Csm2 is a small subunit of type III CRISPR interference complexes, and the target here was the protein from Syntrophobacterales. Its site was largely helical, mixing nonpolar residues such as Val33, Leu57 and Ile130 with charged ones such as Arg61, Glu127 and Arg134.

Target sequence: MSKQSVKGPLDEHVETFKKELRRLDELTADRLVEIARVVGEDLKVRDIKLNQIRRFLDGVRKVEADLSRRDADFSRVRDKIVLLQPKLAYAAGRHSELRKFAEILEAAVRSGAEKEENFWKLLRFIEGVIAYHRFYGGKES

The binder was an antibody Fv with a heavy chain (HC) and a light chain (LC).

Starting sequence: VH: EVQLVQSGAEVKKPGESLKISCKASGYSITDHALGWVRQMPGKGLEWMGIIDIFLGLIRYSPSFQGQVTISADKSISTAYLQWSSLKASDTAMYYCARELRYGRDFDYWGQGTLVTVSS VL: DIQMTQSPSSLSASVGDRVTITCQASQDFIGIFNWYQQKPGKAPKLLIYDADNLQTGVPSRFSGSGSGTDFTLTISSLQPEDIATYYCQQEDFGLEWTFGQGTKVEIK

Backbone model:
């Protein structure tokens, strides 16, 4: 935290947000959206482009597709949710400005892997982060 | 059973206001974003904007920013597209459509609302 | 912002012909890429979602392929009921859509 050269709105909230996002099933819709807004703004302030987290976002879309199948089995899809974590680590390893984002999202991904209800909240959260990143003027590339 | 039912055709004069509607049934309108699409006579499909009630966000295509207003009233499961002052160039078919989701019957478009603006 | 360019803008082919329509995005995007069919006087109808998945009820002669910025819709054997305008479309992860300009398909 002290090694970041850019200050952002996430700086004072990382530990609180990790705690809240670890329990997605206990998180209100209004609070989920507010956390997504702050994270989206932070990505813009840090000049993150969406292509820098492309592997993670692609992974999230694939899980959504799998869970939407008529014969979906959450226990089988759960493994793919867990595998989103290496994609976050990859992004943060290449772009140190993503470190706080990756910590926040790791907590949310772990909660999303616990049950299907939590994955749908994780998806809504990620969509919110991307939408607010765009709202604040963030770019794809 | 998911349905998007749009308000009826409109014949208006330039300078008049208009608000057309898209009523959703068979799902909660907070679960999926809903977009508006224009099709001018003989022309292609143009995305105008989208509303996500869950996120509290409305996003406009750059071509339509400041030209129309998108809104919704979740208590009656209805989204709206609104002009404060119509132009003849607003003559078109207007569709509402729900964002796609995988693996379900998710091809949900309204039947369209024809808006004709002429003297 | 992302632009989608279809090619060709129109075509005329015989029943039984293989028809190929291409769509090129101006840049990579994070979202799903889809193909729609629109017959005169009707709302657009989804044919292919996420590049290569056939929508329920769409004949197997339709197929999609591609990734990144380059996508293709193929009709393996054109039928008279396939007269329509075809649109490519992307839905950026929840809040931005882009349509191609359309490809009008006619029977000779």
């Amino acid at each position: 935290m002290s090694k970041q050269s850019v200050k952002g709105p996430l700086d004072e909230h990382v530990e609180t947000f990790k705690k809240e996002l670890r329990r997605l099933d206990e998180l209100t819709a209004d609070r989920l959206v507010e956390i997504a807004r702050v994270v989206g703004e932070d990505l813009k302030v840090r000049d993150i482009k969406l292509n820098q987290i492309r592997r993670f976002l692609d992974g999230v879309r694939k899980v959504e597709a799998d869970l939407s199948r008529r014969d979906a089995d959450f226990s089988r899809v759960r493994d793919k949710i867990v595998l989103l974590q290496p994609k976050l680590a990859y992004a943060a390893g290449r772009h140190s400005e993503l470190r706080k984002f990756a910590e926040i999202l790791e907590a949310a991904v772990r909660s999303g892997a616990e049950k299907e209800e939590n994955f749908w909240k994780l998806l809504r959260f990620i969509e919110g982060v991307i939408a607010y990143h765009r709202f604040y003027g963030g770019k794809e590339s | 059973e998911v349905q998007l039912v749009q308000s009826g055709a409109e014949v208006k004069k330039p300078g008049e206001s208009l608000k057309i509607s898209c009523k959703a049934s068979g799902y909660s309108i907070t679960d999926h974003a809903l977009g508006w699409v224009r099709q001018m006579p003989g022309k292609g499909l143009e995305w105008m904007g989208i509303i996500d009630i869950f996120l509290g966000l409305i996003r406009y295509s750059p071509s339509f920013q400041g030209q129309v207003t998108i809104s919704a009233d979740k208590s009656i499961s209805t989204a709206y597209l609104q002009w404060s002052s119509l132009k003849a160039s607003d003559t078109a078919m207007y569709y509402c459509a729900r964002e796609l989701r995988y693996g379900r019957d998710f091809d949900y478009w309204g039947q369209g609302t024809l808006v004709t603006v002429s003297s | 912002d992302i632009q989608m360019t279809q090619s060709p803008s129109s075509l005329s082919a015989s029943v039984g012909d293989r028809v190929t329509i291409t769509c090129q995005a101006s840049q990579d995007f994070i979202g799903i890429f889809n193909w729609y069919q629109q017959k005169p006087g009707k709302a657009p109808k989804l044919l292919i979602y996420d590049a290569d998945n056939l929508q329920t009820g769409v004949p197997s002669r339709f197929s999609g392929s591609g990734s990144g910025t380059d996508f293709t819709l193929t009709i393996s054997s054109l039928q008279p009921e396939d007269i329509a305008t075809y649109y490519c479309q992307q839905e950026d992860f929840g809040l931005e859509w882009t349509f191609g300009q359309g490809t009008k398909v006619e029977i000779k």

Numbering is sequential along each chain, and residues without an HC or LC label belong to the target. All structures and outcomes were computed by a model, and none was measured in an assay. Each mutant was compared with the parent sequence, the best design up to that point.

## Tryptophan at LC 93

The bottom line on swapping LC phenylalanine 93 to tryptophan was improved predicted binding. In CDR-L3, the phenylalanine had rested against Arg61, Ile126, Glu127 and Ile130. Tryptophan kept these neighbours and reached Leu57 and Val60, suggesting that its larger ring filled a mostly nonpolar hollow more completely. This mutant became the parent sequence.

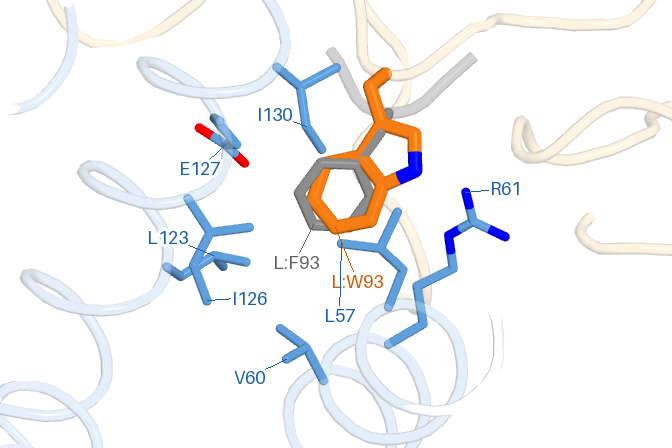
LC phenylalanine 93 (gray) to tryptophan (orange), with target residues including Leu57, Val60 and Ile130 in blue. In every panel, a dashed line is a polar contact in that particular model; the text goes by what most predictions agree on, which may be fewer bonds.

## Arginine at HC 100

For HC leucine 100 to arginine, predicted affinity fell sharply. The CDR-H3 leucine had made no persistent target contact, and arginine only grazed Ser68. Nearby, HC Arg101 lost its salt bridge to Glu127 and HC Arg104 came close to the like-charged Arg61, so the swap may have unsettled an already basic loop.

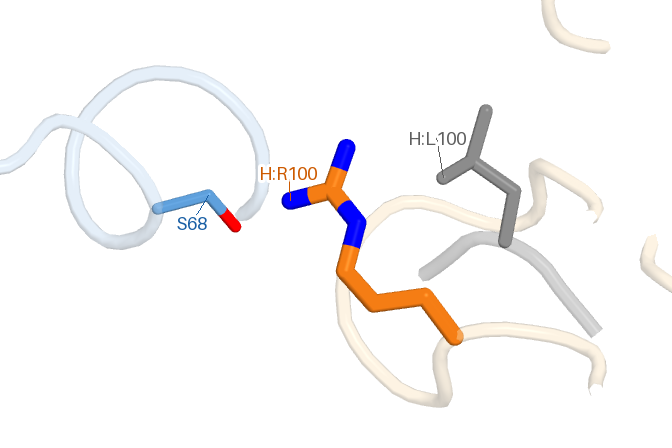
HC leucine 100 to arginine near Ser68, with the old binder superimposed on the new pose.

## Phenylalanine at HC 102

When HC tyrosine 102 to phenylalanine was introduced into the parent sequence, modelled binding weakened. This CDR-H3 ring had lain against Arg61 and Glu64; without its hydroxyl, it traded Glu64 for Ala65. A polar tip probably suited these charged surroundings, and a new salt bridge from LC Asp50 to Arg61 did not compensate.

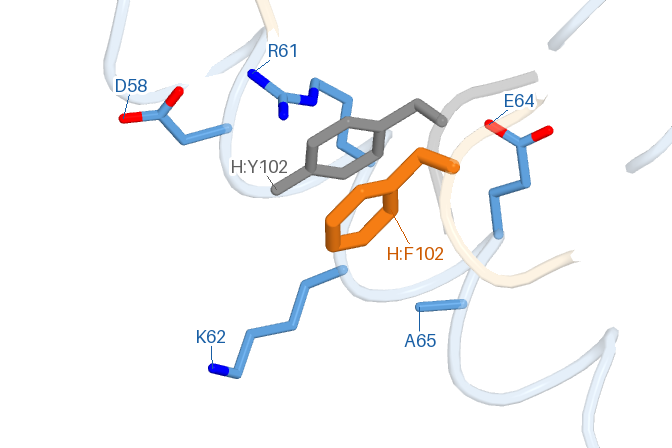
HC tyrosine 102 to phenylalanine beside Arg61, Glu64 and Ala65.

## Lysine at HC 103

Swapping HC glycine 103 to lysine greatly weakened predicted binding. The glycine had brushed Glu64, Ala65 and Ser68, whereas the mutant could not be placed reliably on the target. There may have been no room for a long side chain, or CDR-H3 may have needed glycine's backbone freedom.

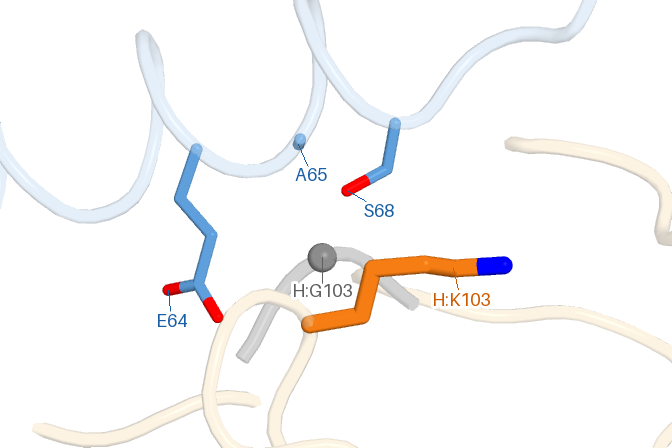
HC glycine 103 to lysine near Glu64, Ala65 and Ser68.

## Tyrosine at LC 32

According to the model, LC isoleucine 32 to tyrosine likely diminished binding by a wide margin. Like the isoleucine, this CDR-L1 tyrosine leaned on Arg61, and it added a hydrogen bond to Glu64, while HC Tyr102 gained contact with Leu123 and Arg124. These apparent gains did not explain the result.

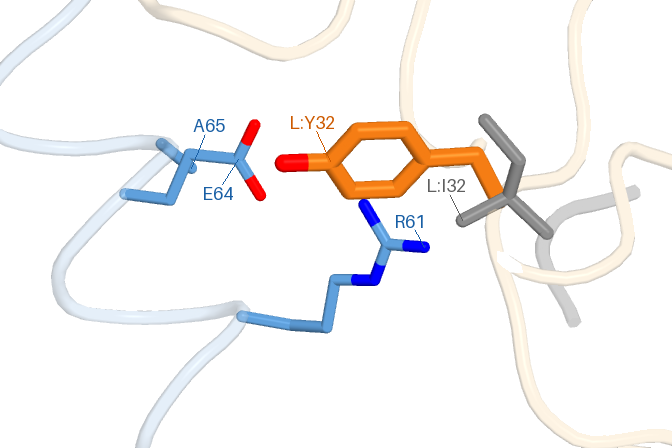
LC isoleucine 32 to tyrosine beside Arg61, Glu64 and Ala65.

## Histidine at LC 30

The net result of LC isoleucine 30 to histidine was much poorer predicted binding. The CDR-L1 isoleucine had touched Leu50 and Glu140, with backbone hydrogen bonds to Arg61 and Glu140. Histidine gave these up for packing and a backbone hydrogen bond with Arg54, suggesting that a branched, nonpolar side chain seated the loop better.

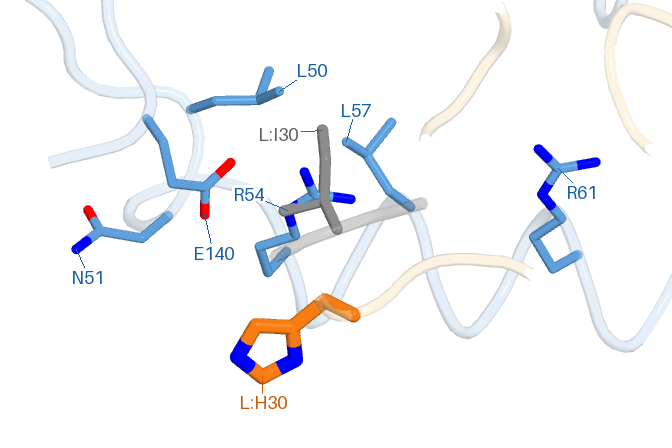
LC isoleucine 30 to histidine among Leu50, Arg54, Arg61 and Glu140.

## Methionine at HC 57

With HC leucine 57 to methionine, computed affinity stayed about level. Both side chains covered Ala131, Tyr132 and Phe135 from CDR-H2, so this patch seemed to accept either nonpolar shape. The parent sequence kept its leucine.

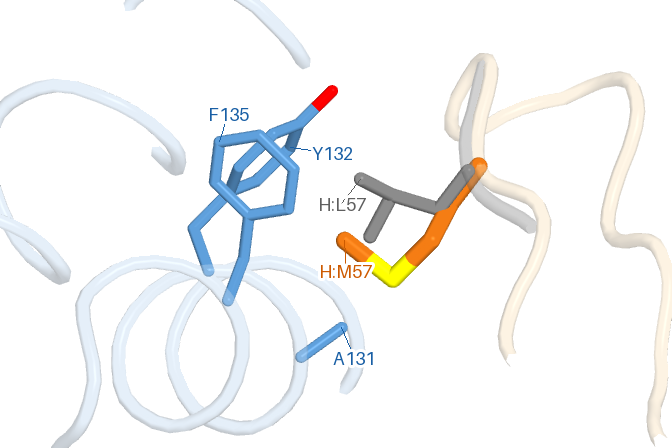
HC leucine 57 to methionine against Ala131, Tyr132 and Phe135.

## Aspartate at LC 93

When LC tryptophan 93 to aspartate was introduced, modelled binding was severely weakened. The broad contact with Leu57, Val60, Ile126 and Ile130 gave way to an uncertain placement of the binder. A short, charged side chain presumably left the hollow unfilled and was costly to bury near Glu127.

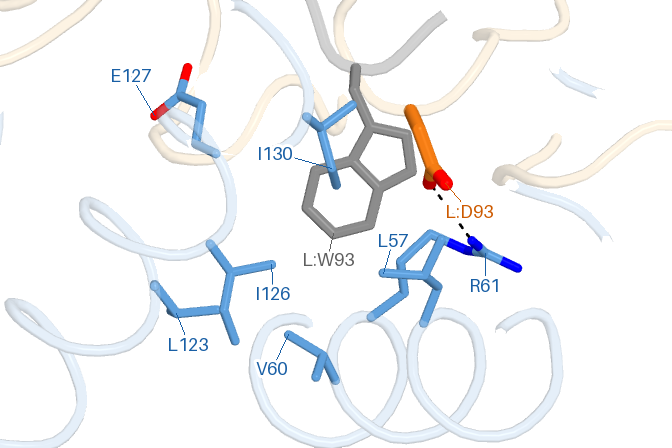
LC tryptophan 93 to aspartate amid Leu57, Val60, Ile126, Glu127 and Ile130.

## Aspartate at HC 102

The swap of HC tyrosine 102 to aspartate markedly weakened predicted binding. Tyrosine had spanned Arg61 and Glu64, but the mutant yielded no dependable complex. Aspartate removed the ring and may have been repelled by Glu64. Together with the phenylalanine mutant, this suggested that both ring and hydroxyl mattered.

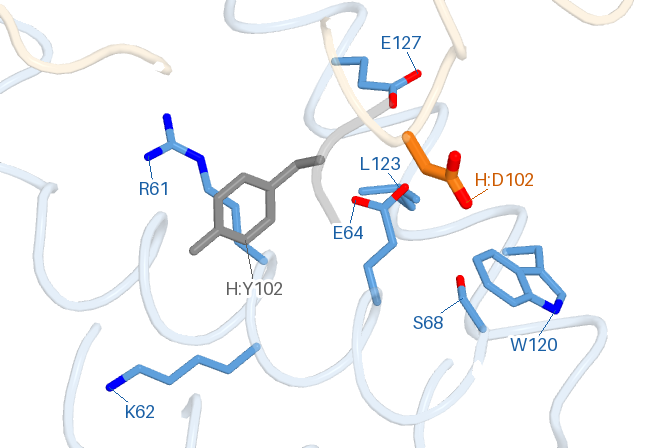
HC tyrosine 102 to aspartate near Arg61, Glu64 and Glu127, with the mutant superimposed on the parent's pose.

## Arginine at HC 57

The model indicated that HC leucine 57 to arginine likely reduced binding substantially. Where leucine had covered Ala131, Tyr132 and Phe135, arginine left the binder's position unresolved. Since methionine had been tolerated, the likely difficulty was placing a charge against a nonpolar patch.

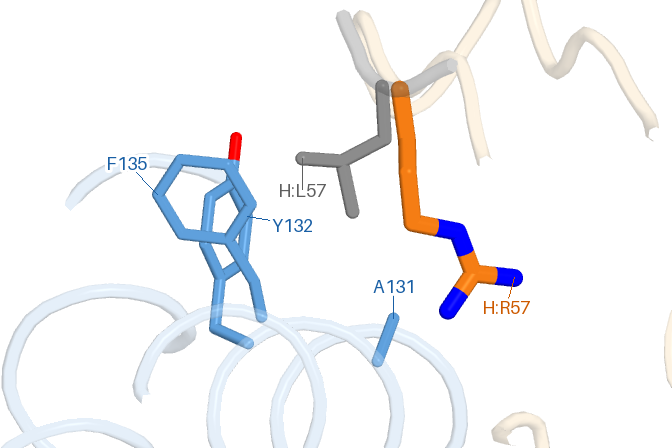
HC leucine 57 to arginine by Ala131, Tyr132 and Phe135, with the mutant superimposed on the parent's pose.

## Tyrosine at HC 54

On balance, HC phenylalanine 54 to tyrosine left predicted binding unaffected. The CDR-H2 ring still met Ala29, Val33 and Arg124, though no longer Leu32. The hydroxyl appeared to be accommodated without benefit, and phenylalanine was retained.

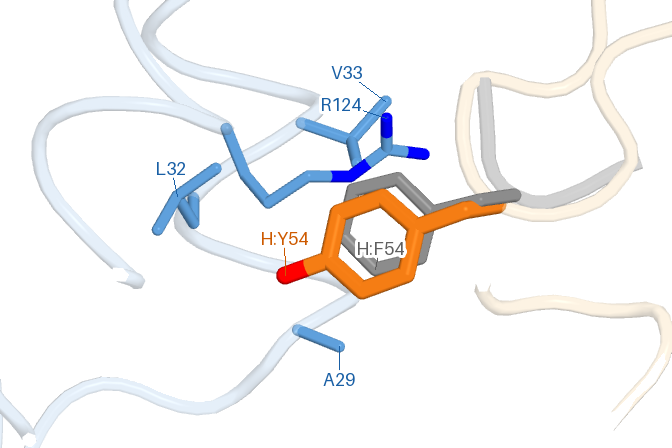
HC phenylalanine 54 to tyrosine beside Ala29, Leu32, Val33 and Arg124.

## Glutamine at HC 59

For HC arginine 59 to glutamine, expected affinity was essentially flat. The CDR-H2 arginine had sat close to the like-charged Arg134, which glutamine only skimmed. That repulsion was perhaps minor, since LC Asp92 and LC Glu96 had formed salt bridges to Arg134 from the start. The swap was not kept.

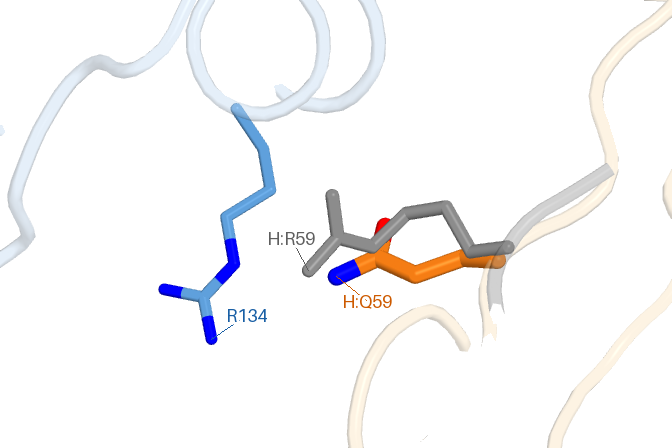
HC arginine 59 to glutamine next to Arg134.

## Asparagine at LC 30

Introducing LC isoleucine 30 to asparagine weakened modelled binding considerably. The isoleucine had engaged Leu50, Arg61 and Glu140, but no trustworthy arrangement emerged with asparagine. As with histidine, a polar replacement seemed unable to anchor CDR-L1 in the same way.

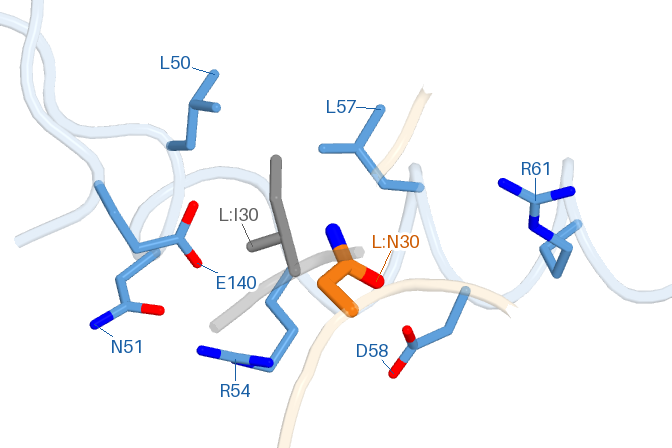
LC isoleucine 30 to asparagine among Leu50, Arg54, Arg61 and Glu140.

## Phenylalanine at HC 55

Swapping HC leucine 55 to phenylalanine strengthened predicted binding. The CDR-H2 leucine had touched Val33 and Gly128, with a backbone hydrogen bond to Tyr132. Phenylalanine preserved all this and also pressed against Glu127 and Tyr132. Because Gly128 has no side chain, it plausibly left space for a flat ring against the helix. This mutant became the parent sequence.

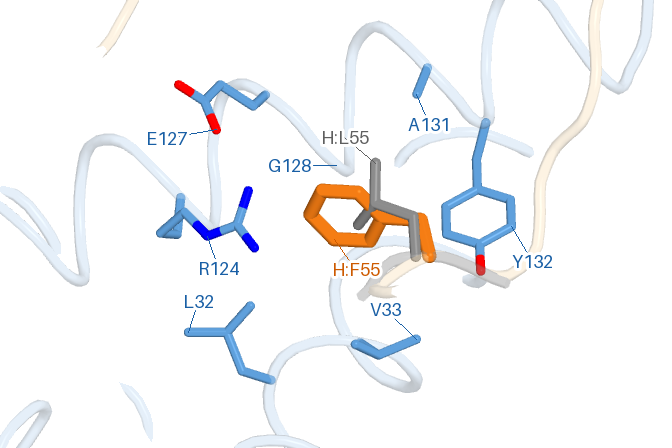
HC leucine 55 to phenylalanine beside Val33, Glu127, Gly128 and Tyr132.

## Histidine at HC 106

By the model's account, HC phenylalanine 106 to histidine likely enhanced binding. Neither residue, near the base of CDR-H3, maintained contact with the target, so the contacts offered no explanation. An indirect effect on loop shape or chain pairing was possible. The swap was carried forward.

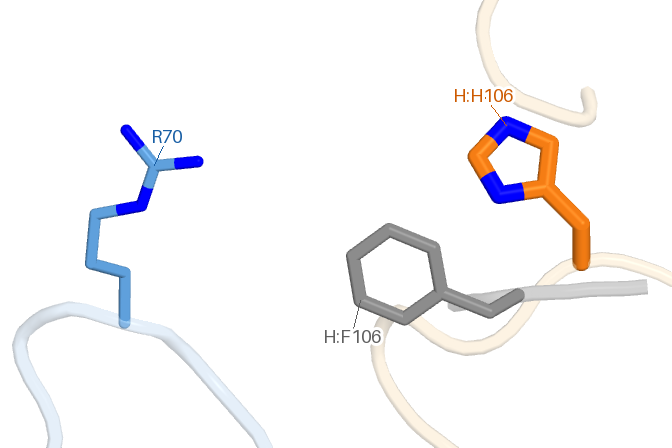
HC phenylalanine 106 to histidine, shown with Arg70.

## Tyrosine at LC 32, revisited

Repeated in the updated parent sequence, LC isoleucine 32 to tyrosine left predicted binding about the same. Tyrosine kept isoleucine's contact with Arg61 and both touched and hydrogen-bonded to Glu64. However, HC Tyr102 lost its packing with those residues and LC Trp93 lost Arg61, suggesting competition for one surface. The earlier penalty had vanished with HC Phe55 and HC His106 present, although neither could be credited alone. Isoleucine was retained.

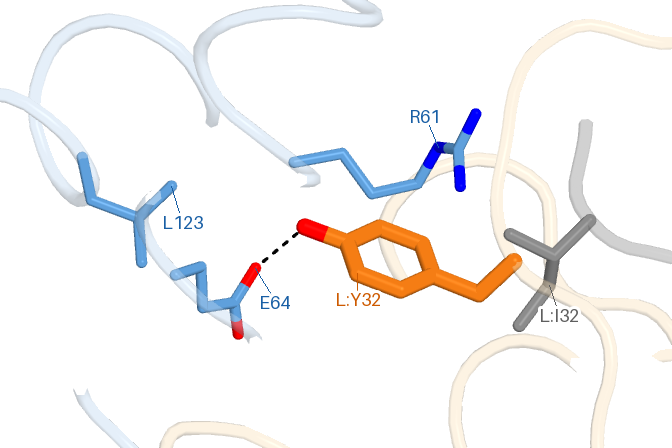
LC isoleucine 32 to tyrosine near Arg61, Glu64 and Leu123.

## The resulting design and the target's preferences

The best design combined LC phenylalanine 93 to tryptophan, HC leucine 55 to phenylalanine and HC phenylalanine 106 to histidine. Its interface was modelled confidently, and its predicted binding far exceeded that of the starting design.

Final sequence: VH: EVQLVQSGAEVKKPGESLKISCKASGYSITDHALGWVRQMPGKGLEWMGIIDIFFGLIRYSPSFQGQVTISADKSISTAYLQWSSLKASDTAMYYCARELRYGRDHDYWGQGTLVTVSS VL: DIQMTQSPSSLSASVGDRVTITCQASQDFIGIFNWYQQKPGKAPKLLIYDADNLQTGVPSRFSGSGSGTDFTLTISSLQPEDIATYYCQQEDWGLEWTFGQGTKVEIK

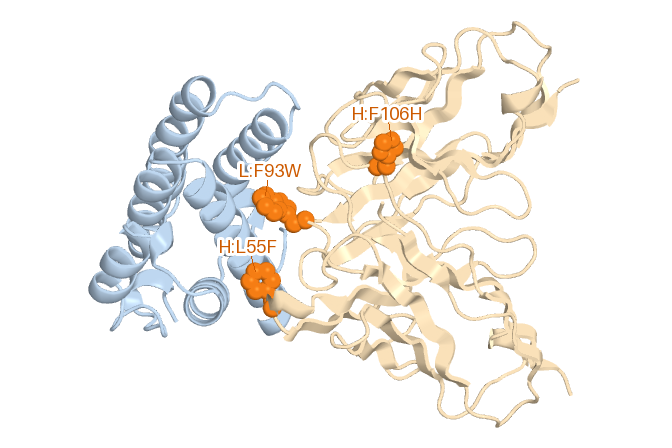
The final complex, with the target in pale blue, the binder in pale orange and the changed side chains as orange spheres.

The predictions favored large aromatic side chains at LC 93, between Leu57 and Ile130, and at HC 55, over Gly128. They preferred isoleucine at LC 30, tyrosine at HC 102, which hydrogen-bonded to Arg61 in the final model, and, for unclear reasons, histidine at HC 106. Leucine or methionine served at HC 57, and phenylalanine or tyrosine at HC 54. Salt bridges joined HC Arg101 to Glu64 and Glu127, LC Asp28 to Arg54, and LC Asp92 and LC Glu96 to Arg134, although none of these binder residues was varied.

The predictions disfavored aspartate at LC 93 or HC 102, arginine at HC 57 or HC 100, lysine at HC 103 and polar residues at LC 30, while tyrosine at LC 32 was at best neutral. Overall, they favored filling the target's nonpolar surfaces more fully while keeping new charges out of closely packed positions.